Target: acetyl-CoA carboxylase biotin carboxyl carrier protein subunit, from bacteria.

Target sequence: MRKEKEPGYLNIDSTLYKTRLSPKYENRKPYEPVNPNLVRSYIPGTIIEVLVQAGQKVNPGDDLLVLDAMKMKNLIKCRIKGKIKKVNVSPGDKVSKGEILIETDPEL

Starting nanobody, numbered sequentially along the chain: QVQLVESGGGSVQPGGSLRLSCVVSGYTFSLKSVGWFRQVPGKGLEWVSGILRRIDFTYYADSVKGRFTISQDNAKNTVYLQMNSLKPEDTAMYYCAASKGGIRSVGRIDYWGKGTQVTVSS

Here is the predicted structure of the unmutated complex.
């Protein structure tokens, strides 16, 4: 039985889609809920612009990065209010489906 | 330092067109995006449109999509907003804005123009 990571969140044109687990057994961790703090790629592609940096405050709808996928540029938007914790990608990086692109710290 | 100078505002009747210009000057190497915001008196700034300069990627607020077109002429360091099918609701002070990152939110804006008034009235 494969352990799957939580599906990523991809926000294009203000449409959120989310997409996501159990092991084998015996030292298996409890299933964790969908983590909205992680921005994942829904599709494979290449990062062509990064528009944020670690420590930057963000609001829902803010531009995060541009992903070139399926011969189209996809603007990835933030879904949460908070701060950018970590940017895991740079322009030129190839990314797979489900890969964590950006980690956020939500505001409470 | 960066300076943004808008022009092209004015008064038109509903259904009319205007073209705004924003001349971007100074040290612009670090600028990733340019765009337009607008403000109706007594209300906050509303993002209208943006362009990512390096990749010529354009995008728009839903309220203007299909009617407004943002473009750039890098040889003239100018960004344009072609506004067609204007409505009374488009009446506002229009501000050119520039950012070292994204352009959609006011908190991201590094430089502002002084604004140019657009008035649409019958």

All structures and outcomes here were computed, not measured, with each predicted complex scored at its interface.

## Candidate 1: L52I

With L52I in CDR2, predicted affinity was far lower than for the starting design, which remained the current lead. The binder's Leu52 had rested against target Leu51, whereas the isoleucine variant could not be placed reliably on the target. The two side chains are isomers, so the position appeared sensitive to shape.

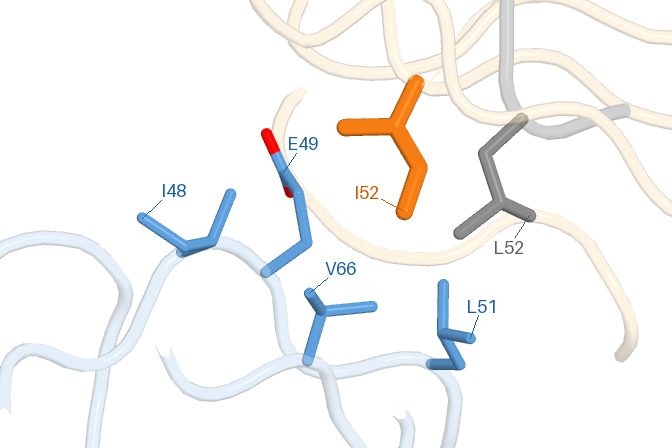
L52I, with the old side chain in gray, the new one in orange, and target Ile48, Glu49, Leu51 and Val66 in blue. The close-ups each come from a single predicted structure, whose polar contacts are dashed; some don't hold up in repeat predictions, and the text doesn't count them.

## Candidate 2: G107Y

The CDR3 mutation G107Y was computed to be neutral and was not kept. Gly107 had made no consistent contact, while the tyrosine lay against target Lys57 and hydrogen-bonded to Asn59 and Asp62. The contacts did not explain the lack of a gain.

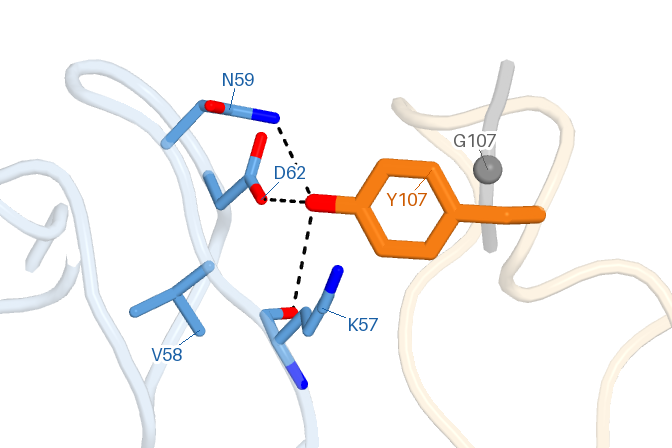
G107Y beside target Lys57, Val58, Asn59 and Asp62.

## Candidate 3: L52F and F57T

Together, L52F and F57T in CDR2 were predicted to impair binding severely. In the current lead, Leu52 met target Leu51, and Phe57 covered target Lys73 and Leu75. The variant had no dependable binding orientation, possibly from crowding at position 52, loss of the ring at 57, or both.

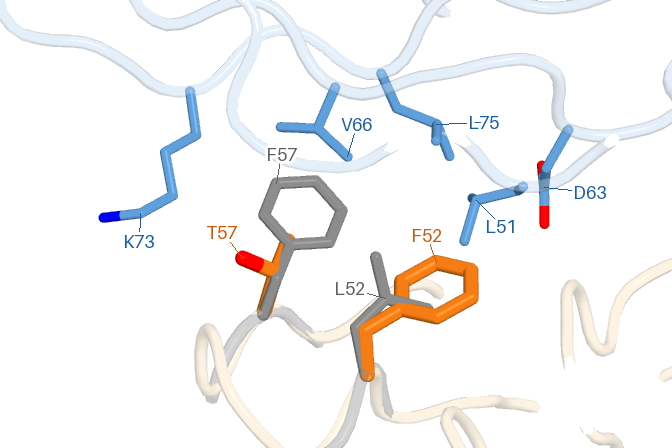
L52F and F57T overlaid on the current lead's pose, near target Leu51, Val66, Lys73 and Leu75.

## Candidate 4: R54G and Y59K

The CDR2 pair R54G and Y59K was far inferior by the score. Arg54 had formed a salt bridge with target Glu49 and a hydrogen bond to the Ile48 backbone. Tyr59 had hydrogen-bonded to target Asp63 while leaning on it and Leu75. With both replaced, the modelled complex was uncertain, and neither mutation could be blamed alone.

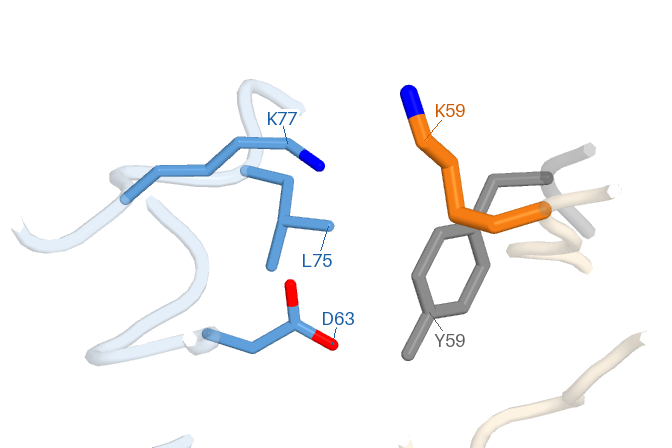
Y59K near target Asp63, Leu75 and Lys77.

## Candidate 5: F57D and I103N

Combining F57D in CDR2 with I103N in CDR3 had a strongly negative predicted effect. Phe57 had lain across target Lys73 and Leu75, while Ile103 only grazed target Asp63. No reliable arrangement emerged for the variant. Putting a carboxylate against nonpolar surface was a plausible cost, though it was not tested separately.

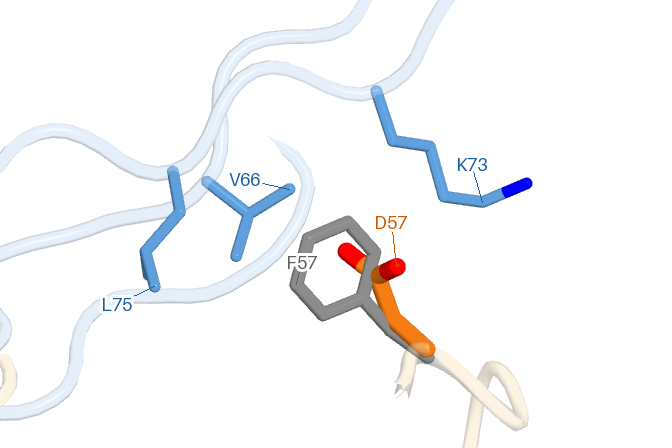
F57D superimposed on the current lead's pose, with target Val66, Lys73 and Leu75.

## Candidate 6: R54L

R54L left predicted affinity about the same and was not adopted. Leucine gave up the arginine's salt bridge to target Glu49 and its hydrogen bond to the Ile48 backbone, and merely brushed Glu49. Those polar bonds apparently contributed little on balance, perhaps because water could satisfy the same groups.

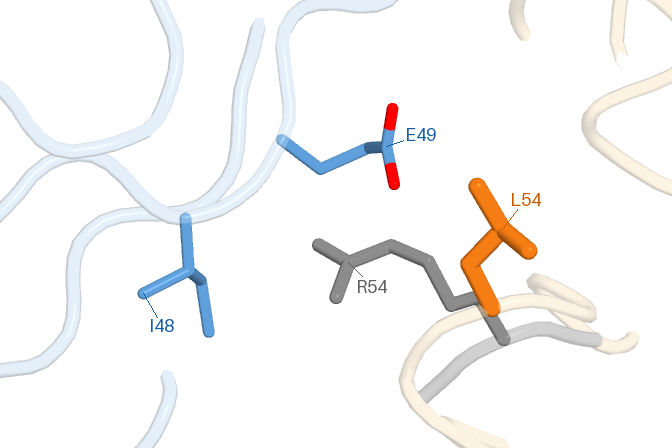
R54L next to target Ile48 and Glu49.

## Candidate 7: G102Y and R104K

G102Y with R104K, both in CDR3, was computed to be highly unfavorable. Gly102 had lightly touched target Leu51 and Asp63, and Arg104 had formed a salt bridge with Asp63, close to the target's positive Lys77. The variant's placement was uncertain. Tyrosine may have lacked room, or lysine may have failed to reproduce arginine's reach and geometry.

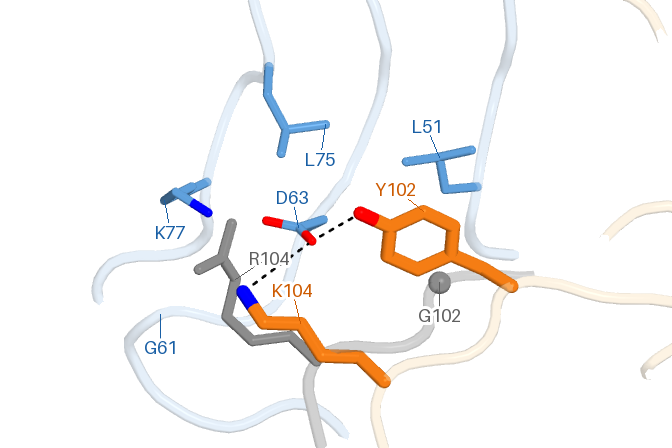
G102Y and R104K with target Leu51, Gly61, Asp63, Leu75 and Lys77.

## Candidate 8: L52V

L52V was predicted to improve binding, and this candidate became the current lead. Where leucine had contacted only target Leu51, valine sat against both Glu49 and Leu51. The binder's Lys32, in CDR1, also gained packing against those residues.

The smaller side chain may have let the loops settle closer to the target. Branching near the backbone was unlikely to be the explanation, since isoleucine shares that feature and had fared badly.

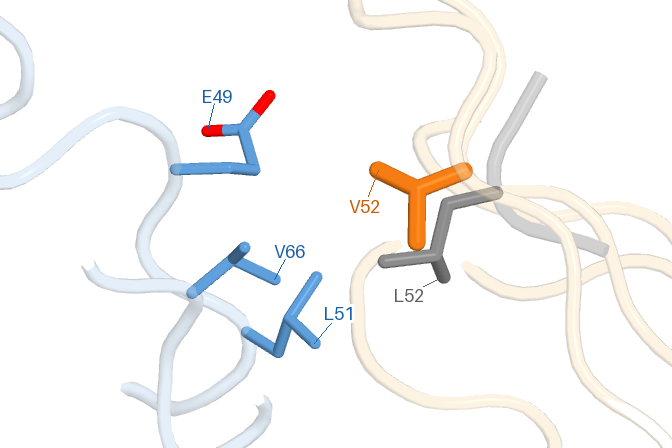
L52V beside target Glu49, Leu51 and Val66.

## Candidate 9: K32P and F57L

Predicted affinity was much lower after K32P and F57L. Besides its packing, Lys32 had made a salt bridge to target Glu49 and a hydrogen bond to the Val50 backbone, and Phe57 had rested on target Lys73 and Leu75. The variant yielded no trustworthy complex. Proline can make neither of lysine's polar bonds and leucine offers less surface than phenylalanine, so either could have contributed.

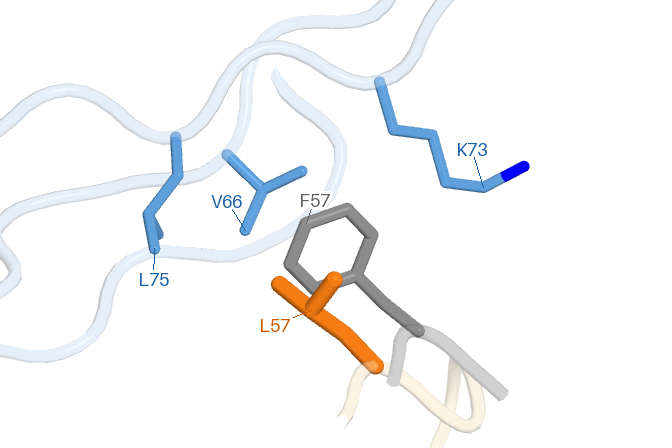
F57L near target Val66, Lys73 and Leu75.

## Candidate 10: G107Y

On the current lead, now carrying Val52, G107Y again had essentially no predicted effect and was left out. Glycine had no stable partner, and this time the tyrosine only skimmed target Asn59.

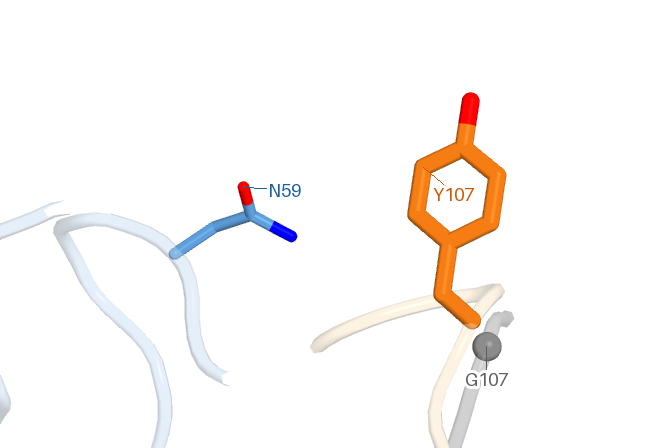
G107Y next to target Asn59.

## Candidate 11: G107Y and R108L

Pairing G107Y with R108L gave a candidate that was superior by the score, and both mutations were carried forward. Unlike glycine, Tyr107 lay against target Asn59 and hydrogen-bonded to its side chain, its backbone and Asp62. Arg108 had packed against target Gln56, whereas Leu108 only brushed Gln56 and Asp62. Elsewhere, binder Lys32 lost its packing with target Leu51.

Because G107Y alone had been neutral, the gain required R108L, which may have helped the tyrosine settle onto the target loop. R108L was not tested without the tyrosine.

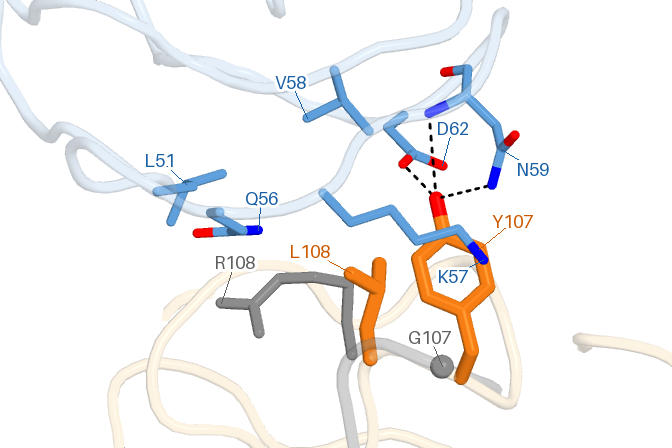
G107Y and R108L with target Gln56, Lys57, Asn59 and Asp62.

## Candidate 12: S105R

The predicted effect of S105R in CDR3 was positive, making this the current lead. Ser105 had scarcely reached target Asp62, but arginine formed a salt bridge with it and a hydrogen bond to the Pro60 backbone. Binder Tyr107 lost its packing and backbone hydrogen bond with target Asn59. A long, positive side chain seemed to suit this acidic loop well enough to outweigh that loss.

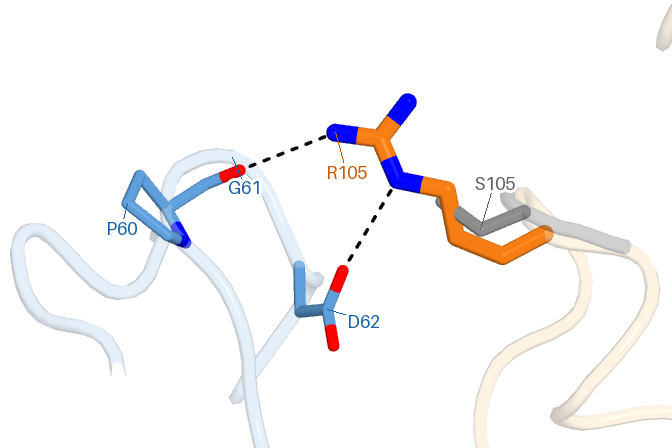
S105R beside target Pro60, Gly61 and Asp62.

## Candidate 13: Y107W

Y107W was computed to be unfavorable, so tyrosine stayed. Its hydrogen bonds to target Asn59 and Asp62 gave way to a glancing contact between tryptophan and Asn59. A larger ring apparently could not substitute for a well-placed hydroxyl.

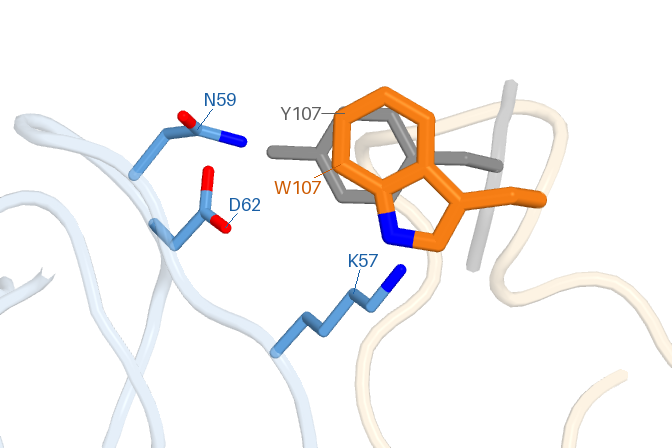
Y107W near target Lys57, Asn59 and Asp62.

## Candidate 14: G102A and Y107F

G102A plus Y107F lowered predicted affinity. Ala102 preserved the main-chain hydrogen bond that Gly102 made to the backbone of target Leu51 in the current lead. Phe107 lost the tyrosine's bonds to target Asn59 and Asp62 and found no lasting contact, and binder Arg105 lost its bond to target Pro60. The contacts pointed to the missing hydroxyl, although a cost from alanine could not be excluded.

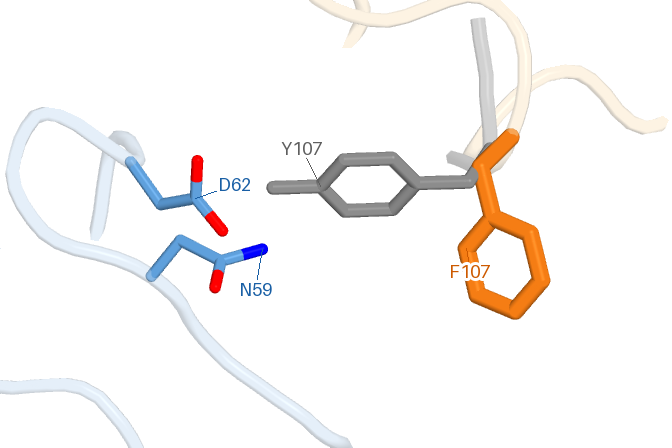
Y107F with target Asn59 and Asp62.

## Candidate 15: L108N

L108N was roughly equivalent by the score, and leucine was retained. Both residues made only marginal contact with target Gln56. Since a polar side chain served equally well, the earlier benefit of R108L probably came from removing arginine more than from adding nonpolar surface.

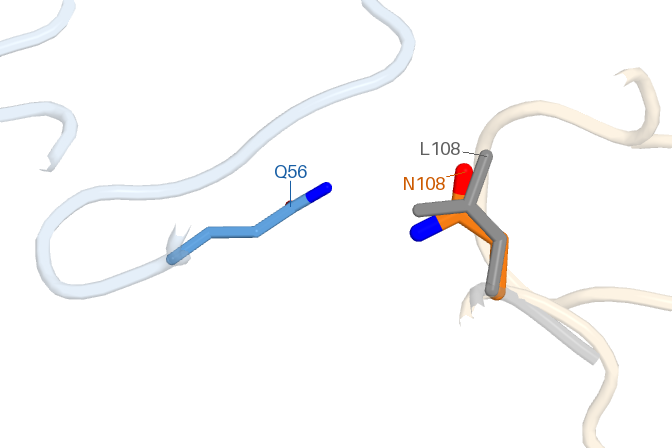
L108N next to target Gln56.

## Candidate 16: D56W and F57N

The CDR2 mutations D56W and F57N were predicted to impair binding greatly. Asp56 had hardly touched target Lys73, while Phe57 spanned target Val66, Lys73 and Leu75. The variant could not be positioned with confidence. Every candidate that replaced Phe57 had fared very poorly, suggesting that the ring mattered, but each had also carried a second mutation.

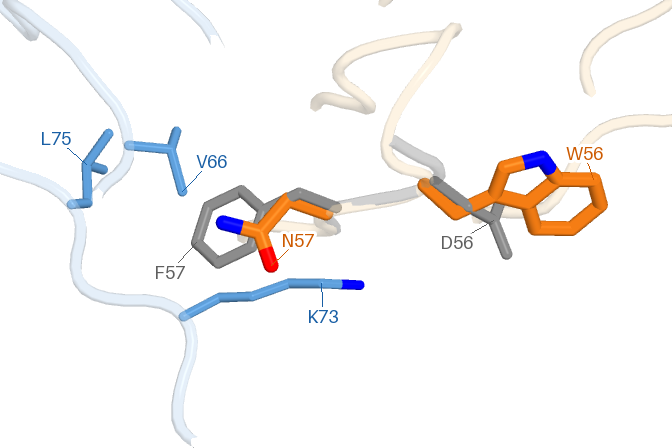
D56W and F57N laid onto the current lead's pose, near target Val66, Lys73 and Leu75.

## Candidate 17: R104W

R104W had a large negative predicted effect. Tryptophan lay against target Asp62 and Asp63 but could not replace the arginine's salt bridge to Asp63. Charge pairing thus appeared more valuable here than bulk, despite the like charge of target Lys77 nearby.

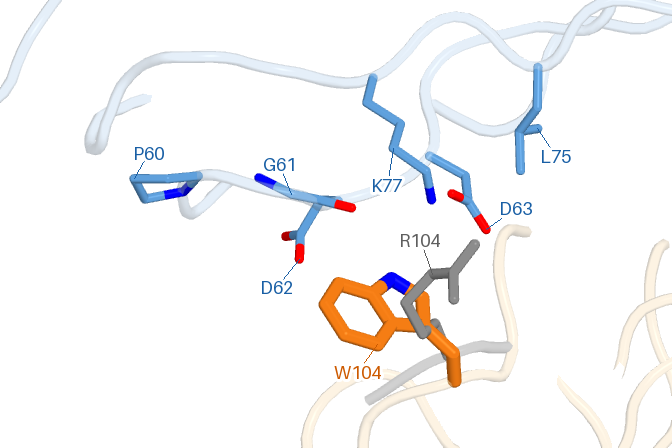
R104W with target Asp62, Asp63, Leu75 and Lys77.

## Candidate 18: R54F and R104Y

With R54F and R104Y, predicted affinity was far lower, and the current lead stood. Phe54 lost the arginine's bonds to target Ile48 and Glu49 and only grazed Glu49. Tyr104 exchanged the salt bridge for packing against target Asp62 and Asp63 and a hydrogen bond to the Asp63 backbone. Given that R54L had been tolerated and R104W had not, the lost charge at 104 was the likelier cause.

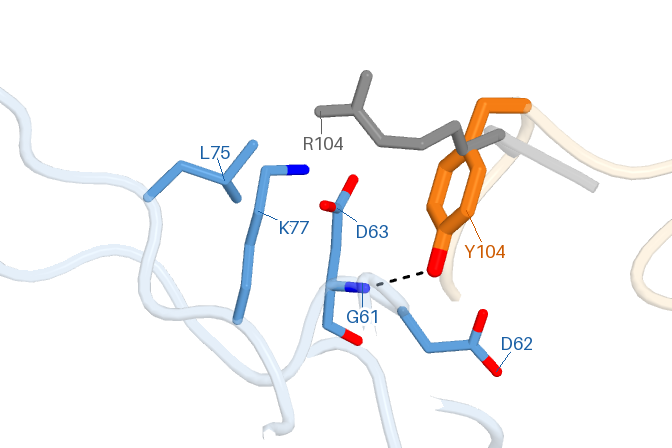
R104Y near target Asp62, Asp63, Leu75 and Lys77.

## The best design

Candidate 12 ranked highest overall, carrying L52V, S105R, G107Y and R108L. Its predicted affinity was far higher than that of the starting design, and its interface was modelled with confidence.

Final sequence: QVQLVESGGGSVQPGGSLRLSCVVSGYTFSLKSVGWFRQVPGKGLEWVSGIVRRIDFTYYADSVKGRFTISQDNAKNTVYLQMNSLKPEDTAMYYCAASKGGIRRVYLIDYWGKGTQVTVSS

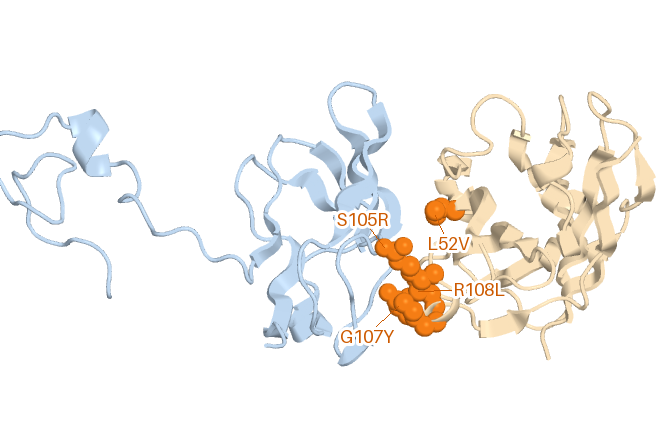
The whole final complex, with the target in pale blue, the binder in pale orange and the side chains that differ from the start as orange spheres.

Along the target strand and loop from Ile48 to Leu51, the predictions favored a compact valine at binder position 52. Around it, Lys32 paired with target Glu49, and Gly102 bonded to the backbone of target Leu51. Binder Ile55, Phe57 and Tyr59 covered the nonpolar surface of target Ile48, Val66 and Leu75, with Tyr59 also bonding to Asp63, although none of these supporting residues was tested alone.

At the target's acidic loop, the predictions favored positive charges and hydrogen-bond donors from CDR3: Arg104 for target Asp63, Arg105 for Asp62 and the Pro60 backbone, and the Tyr107 hydroxyl for Asn59 and Asp62. Alongside that tyrosine, binder position 108 did better uncharged, while position 54 tolerated leucine. The predictions argued against isoleucine at 52, an aromatic in place of Arg104, a ring without the hydroxyl at 107 and, less certainly, replacing Phe57.